Swapping residues in a nanobody against a UPF0235 protein

The target is the UPF0235 protein ENN21_09055, from unclassified Spirochaetota.

Target sequence: MLPVYRCRPMNNMIMVDIIVSPKSSRQGVRLDDSGRIKVYLNSPPVDGKANEECLKLLSKTLGVAKTMISIERGASGRKKTLKIFGISREELAERIGKADLKK

Starting nanobody, numbered sequentially along the chain: QVQLQESGGGLVAAGGSLRLSCAASGNIFRIEYMGWYRQAPGKERELVASISLDGRTNYADSVKGRFTISRDNAKNTVYLAMASLKPEDTAVYYCAATQRFYVGADLSPEDQYDYWGQGTQVTVSS

Backbone model:
Amino acid sequence: MLPVYRCRPMNNMIMVDIIVSPKSSRQGVRLDDSGRIKVYLNSPPVDGKANEECLKLLSKTLGVAKTMISIERGASGRKKTLKIFGISREELAERIGKADLKK
Amino acid sequence: QVQLQESGGGLVAAGGSLRLSCAASGNIFRIEYMGWYRQAPGKERELVASISLDGRTNYADSVKGRFTISRDNAKNTVYLAMASLKPEDTAVYYCAATQRFYVGADLSPEDQYDYWGQGTQVTVSS
Repeated sequence: MLPVYRCRPMNNMIMVDIIVSPKSSRQGVRLDDSGRIKVYLNSPPVDGKANEECLKLLSKTLGVAKTMISIERGASGRKKTLKIFGISREELAERIGKADLKK
Repeated sequence: QVQLQESGGGLVAAGGSLRLSCAASGNIFRIEYMGWYRQAPGKERELVASISLDGRTNYADSVKGRFTISRDNAKNTVYLAMASLKPEDTAVYYCAATQRFYVGADLSPEDQYDYWGQGTQVTVSS
């Protein structure tokens, strides 16, 4: 039982860059050589649909509620900066590494 | 919104030592990575060393064994201990930082850093 009743949200946040690739034949999450997260989506490049699919996929991949992921910058572009709550850096790295399509 | 202030530069004889410091201030949420770059006249700015929040370090080959990067996370401050200095180390040294997390990144490309200091001159006389 953890007695946590006052928490500063900023201390639990992780900021990451992603690159979105819409209209992909296979949905998936990968890493590029620079450690940026690439997100392949089925949705067409209509901002609202691709963004919603992106958040759903990352929520599933990272094991956090979709409300814990928000787009800070780049909502209308391929390059996006996200804020992610509710996951440690180690767990985020582990889950993204597992999702990377090495097969 | 984050400001970086370098200090500790100066003139030193070859074989000598210097310690650079860089403190981050402003609207800081969390500094994931800090690093030092340098630029000599007529040359491109190059990575010297970088350090992650959890202490993972990366060094340019030209400074391995002579320079040590460290950080104080409570003070959002990064240090560069430079020993066995050579005239070739003469440059303006820039502090760099980012609040973005990169999985497995080697942070060599300077475009991965969001904030830069004004630079501090290091001059190594022969």

All structures and outcomes here are computed, not measured by experiment.

The first trial pairs F29T in the binder's CDR1 loop with F101L in CDR3. F29 rests against target M10, N11 and M13. F101 nestles among target I14, V16, R89 and L92, and its backbone hydrogen-bonds to that of M15. With these swaps, predicted binding weakens sharply, and no reliable complex emerges. Replacing two rings with smaller side chains probably costs nonpolar contact, though either swap could be responsible. The starting design remains the current lead.

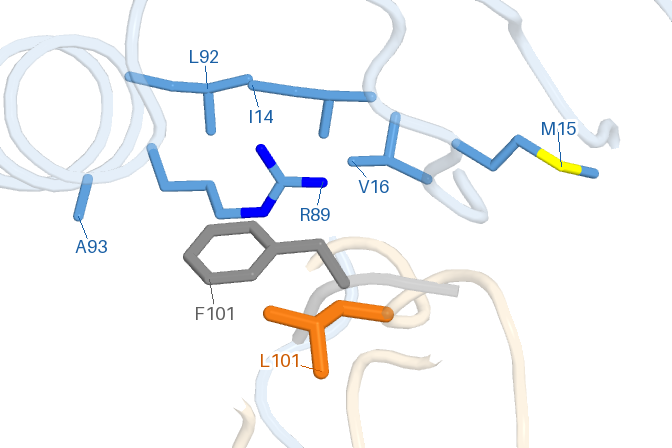
F101L beside target I14, V16, R89 and L92, with the old side chain gray, the new one orange and target residues blue. Each close-up shows one of several predicted models, with close polar atoms joined by dashes; a bond that most other predictions lack is treated as absent in the text.

Next comes N58Y in CDR2, where the asparagine has no lasting contact with the target. Following this swap, the modelled complex shows essentially unchanged binding. The tyrosine finds no partner either, so it likely sits too far away to matter, and it is not kept.

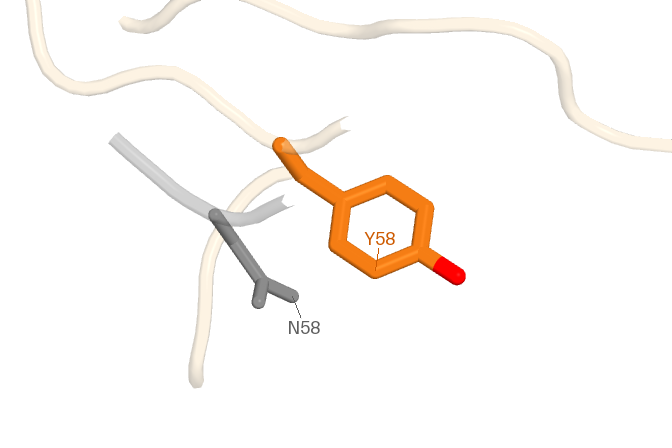
N58Y, with no target residue near enough to draw.

The third trial combines F29L with Q99Y in CDR3. F29 lies on the target's M10, N11 and M13, while Q99 only grazes M15. The predicted verdict is greatly reduced binding, with no dependable placement of the binder. Leucine may cover the methionines less well, or tyrosine may crowd its surroundings, but this pair cannot tell us which.

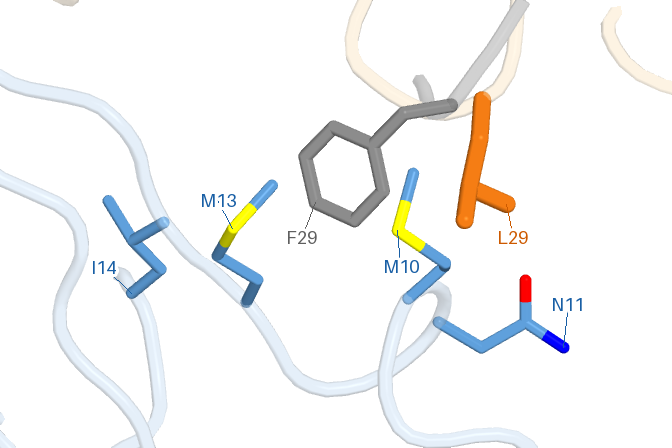
F29L beside target M10, N11 and M13.

Binder V103, in CDR3, touches target L31 and A93 and shares a backbone hydrogen bond with G35. If you make V103Q, predicted binding goes down steeply. The model offers no trustworthy arrangement to inspect, but a long, polar side chain is plausibly a poor match for leucine and alanine, whose side chains cannot hydrogen-bond to it.

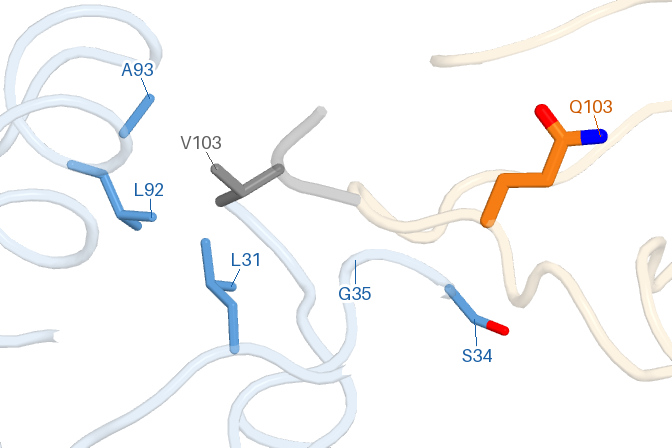
V103Q beside target L31, G35 and A93.

The fifth trial makes F101Y and V103P, changing the ring that sits among target I14, V16, R89 and L92 and the valine next to L31 and A93. With both swaps, predicted binding improves. Y101 keeps the phenylalanine's contacts, including the backbone bond to M15. P103 lacks a backbone NH and loses the bond to G35, but it now reaches target I37 and L92 as well as L31 and A93. Broader nonpolar contact or a stiffer loop could explain the gain, although neither swap can be credited alone. Both enter the current lead.

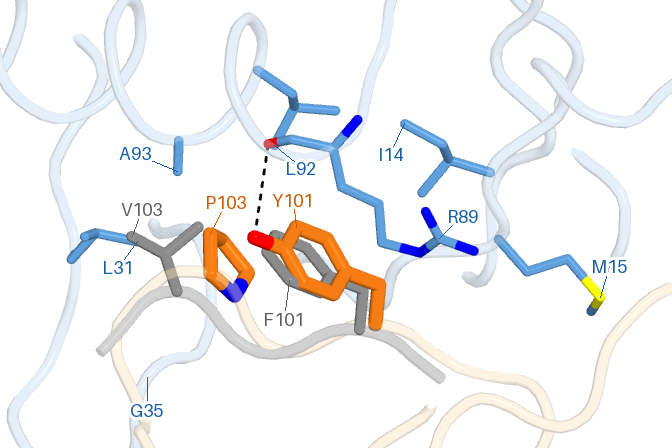
F101Y and V103P with target I14, M15, L31, R89, L92 and A93.

Q99E puts a negative charge on the binder residue that brushes target M15. Following this swap, the complex is predicted to show severely impaired binding, and its geometry becomes uncertain. So light a contact does not explain so large a drop. The current lead keeps Q99.

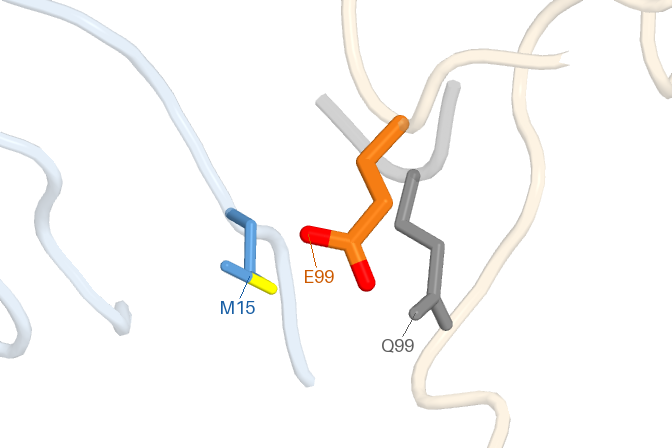
Q99E beside target M15.

Y101Q removes the binder ring that lies against target I14, V16, R89 and L92. The computed verdict is much reduced binding, without a convincing complex. Glutamine could in principle keep the backbone bond to M15, so the likelier loss is the broad aromatic surface. Because this swap comes alone, it is direct evidence that the side chain at 101 matters.

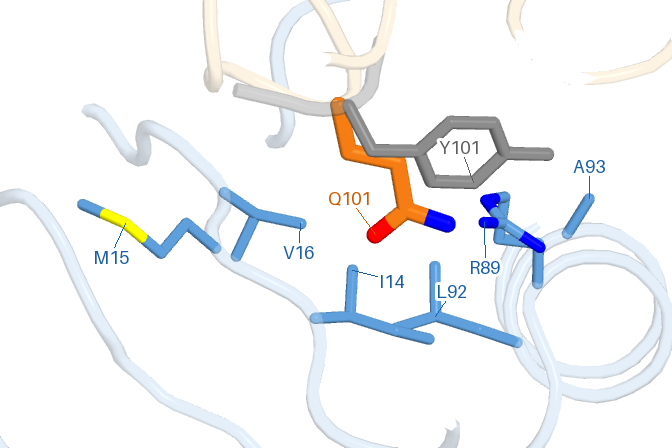
Y101Q among target I14, M15, V16, R89 and L92.

The eighth trial joins L53F in CDR2 with Y101P. L53 only skims target R89, whereas Y101 supplies both its ring and the backbone bond to M15. If you make these swaps, expected binding falls a long way, and the binder has no reliable position. Proline removes the ring and the backbone NH together, which makes it the natural suspect, but the effect of L53F is not isolated.

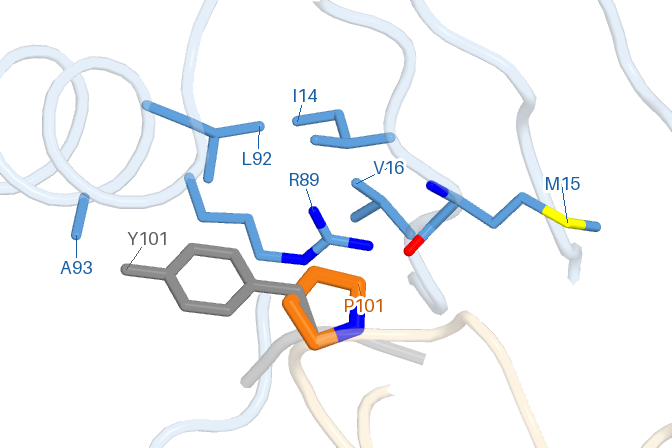
Y101P among target I14, M15, V16, R89 and L92.

F29V and P103S come next. In the current lead, F29 contacts target M13, and P103 contacts L31, I37, L92 and A93. With this pair, predicted binding weakens greatly, leaving no credible docking arrangement. A polar serine on that nonpolar patch would echo the trouble with V103Q, though the smaller side chain at 29 may also contribute.

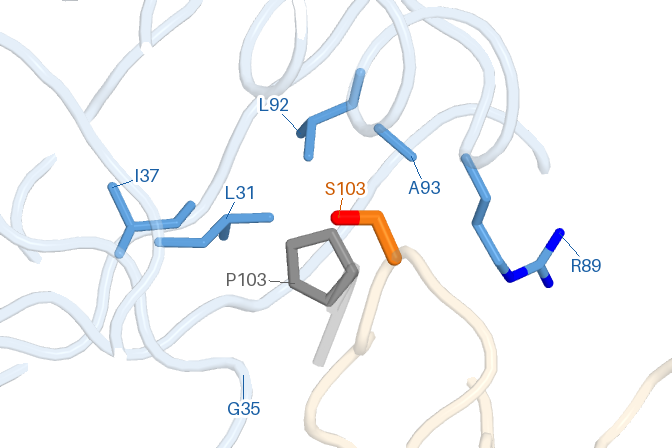
P103S beside target L31, I37, L92 and A93.

Farther along CDR3, P109 makes only glancing contact with target S34. Following P109E, the modelled complex shows greatly improved binding. The glutamate forms a salt bridge, a pairing of opposite charges, with target R36. That bridge probably drives the gain, which comes even though binder P103 slips out of contact with I37 and L92. E109 joins the current lead.

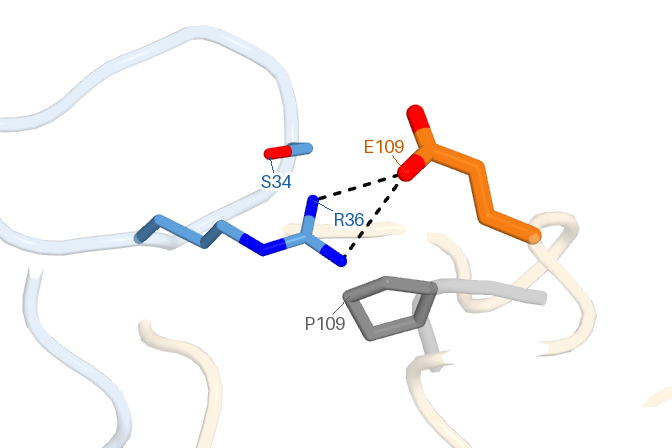
P109E beside target S34 and R36.

L107V shortens a CDR3 side chain that has no persistent contact with the target. The predicted verdict is improved binding. Valine makes no lasting contact either, so the interface does not explain the result, and an effect on loop shape is only a guess. V107 is carried forward.

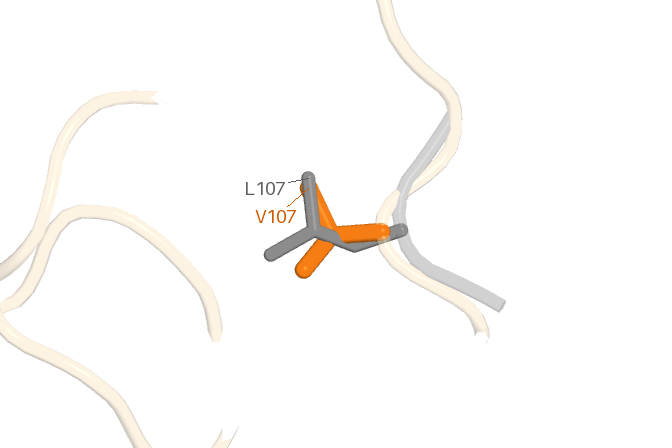
L107V, with no target residue near enough to draw.

The twelfth trial repeats Q99E, now in a binder carrying E109 and V107, where Q99 still just grazes target M15. If you make the swap here, predicted binding stays about level. E99 brushes M15 in the same way, while a salt bridge between binder D54 and target R89 disappears. Perhaps the current lead can absorb a change that the earlier one could not. A swap's effect can depend on the rest of the binder, so a single trial seldom settles a position. Q99 stays.

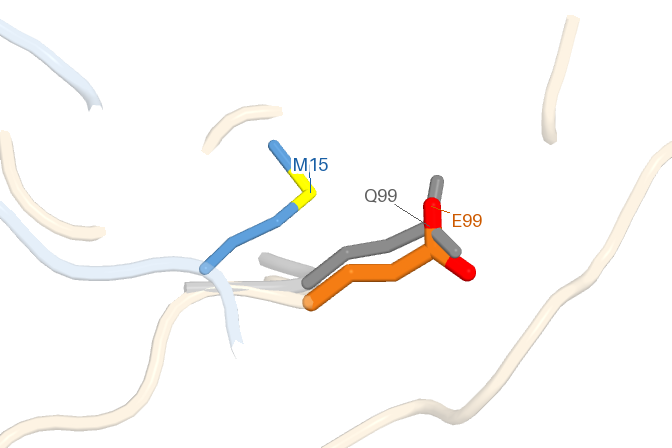
Q99E next to target M15.

F29Y and Y101I are then tried together. F29 now touches target N11 and M13, and Y101 lies against I14 and R89 while holding its backbone bond to M15. With these swaps, predicted binding weakens drastically, and no dependable complex forms in the model. Every variant lacking a ring at 101 has fared badly, which suggests that nonpolar character alone is insufficient there. Still, this trial cannot separate the two swaps.

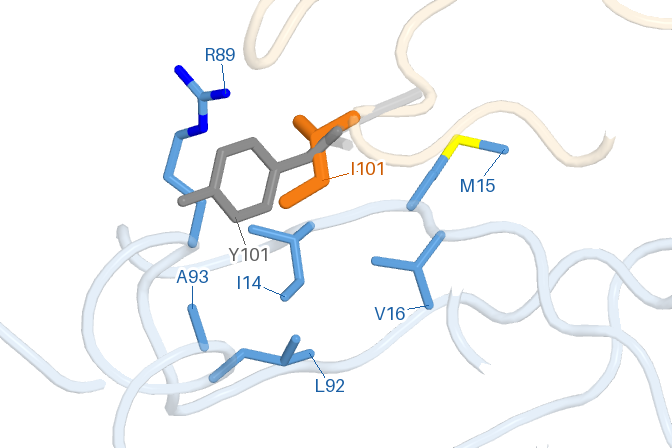
Y101I among target I14, M15, V16 and R89.

The fourteenth trial pairs F29L with D111G in CDR3. F29 rests on target N11 and M13, and D111 forms salt bridges with R36 and K79. Following these swaps, the complex shows impaired binding in the prediction. L29 keeps M13 but loses N11, and G111 hardly reaches R36. Elsewhere, binder R30 gains contact with target R89 and E109 hydrogen-bonds to S34, while the D54 bridge to R89 and the Q112 contact with R36 are lost. Removing the acid beside a basic patch is a likely cost, though the leucine may share the blame.

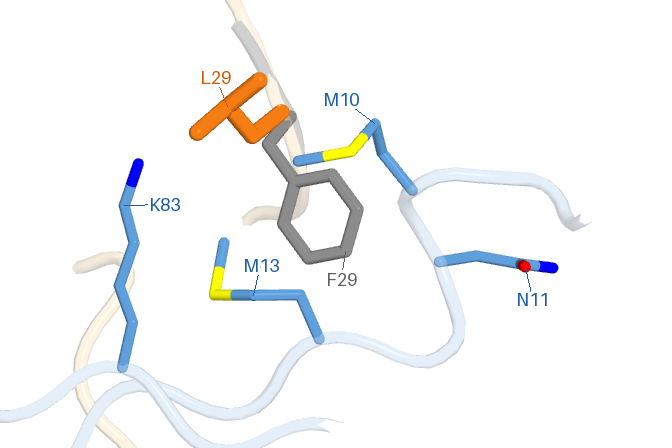
F29L beside target N11 and M13.

Q112L alters a CDR3 glutamine that hydrogen-bonds to the backbone of target S34 and leans on R36. The computed verdict is sharply reduced binding. Leucine's side chain cannot make that bond, and it only skims both residues. Other contacts go too: binder F29 leaves target N11, and the salt bridges from D54 to R89 and from D114 to R73 break. Such scattered losses suggest that Q112 helps seat the whole binder.

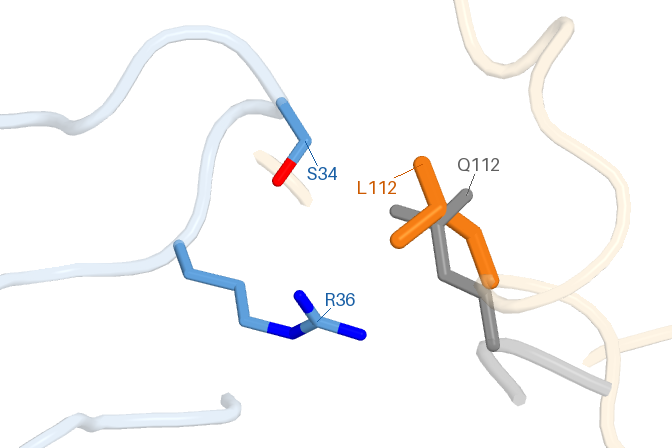
Q112L beside target S34 and R36.

F29Y on its own adds a hydroxyl to the binder ring lying on target N11 and M13. If you make this swap, predicted binding stays roughly where it was. Y29 keeps both contacts and adds hydrogen bonds to the backbones of the same residues. These may merely replace bonds to water, and the swap is not kept. Its tolerance here points to Y101I as the likely source of the drop when the two were paired.

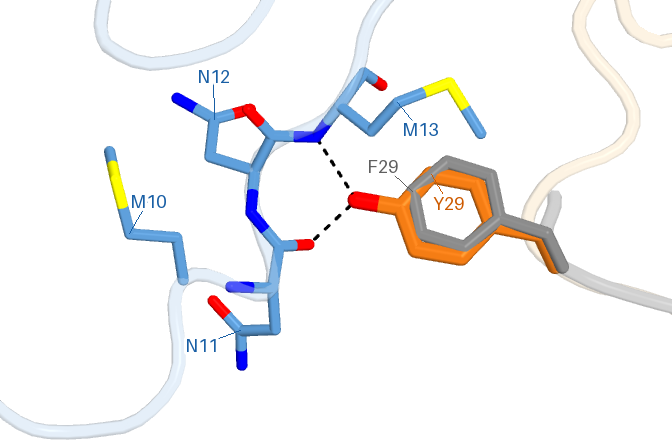
F29Y beside target M10, N11, N12 and M13.

The best design overall carries F101Y, V103P, L107V and P109E. It has a confidently modelled interface and is predicted to bind far better than the starting nanobody.

Final sequence: QVQLQESGGGLVAAGGSLRLSCAASGNIFRIEYMGWYRQAPGKERELVASISLDGRTNYADSVKGRFTISRDNAKNTVYLAMASLKPEDTAVYYCAATQRYYPGADVSEEDQYDYWGQGTQVTVSS

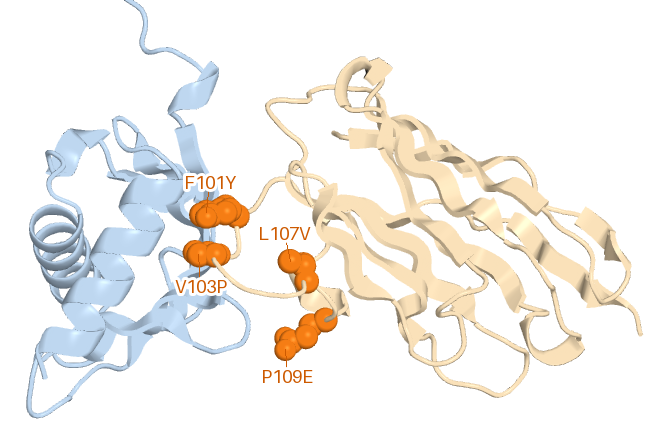
The whole final complex, with the target pale blue, the binder pale orange and the side chains that differ from the start as orange spheres.

For this target, the predictions favor an aromatic ring at binder position 101, against target I14 and R89, with its backbone bonded to M15. They favor a compact nonpolar residue at 103, facing L31 and A93, with proline in the best design. At 29, phenylalanine and tyrosine serve about equally on target N11 and M13. Smaller residues there fared poorly, but were only tried alongside other swaps. Valine is preferred to leucine at 107, for reasons the contacts do not reveal.

Around this core, the predictions favor acids facing the target's basic residues, most clearly binder E109 at R36 and probably D111 at R36 and K79, together with a glutamine at 112 to bond with the S34 backbone. The final model also pairs binder E32 and D54 with target R89, D114 with R73, and R100 with D17, while Y102 hydrogen-bonds to D17, though none of those binder positions was varied. The changes to avoid are losing the ring at 101, putting a polar side chain at 103, and trading the hydrogen-bonding glutamine at 112 for a purely nonpolar residue.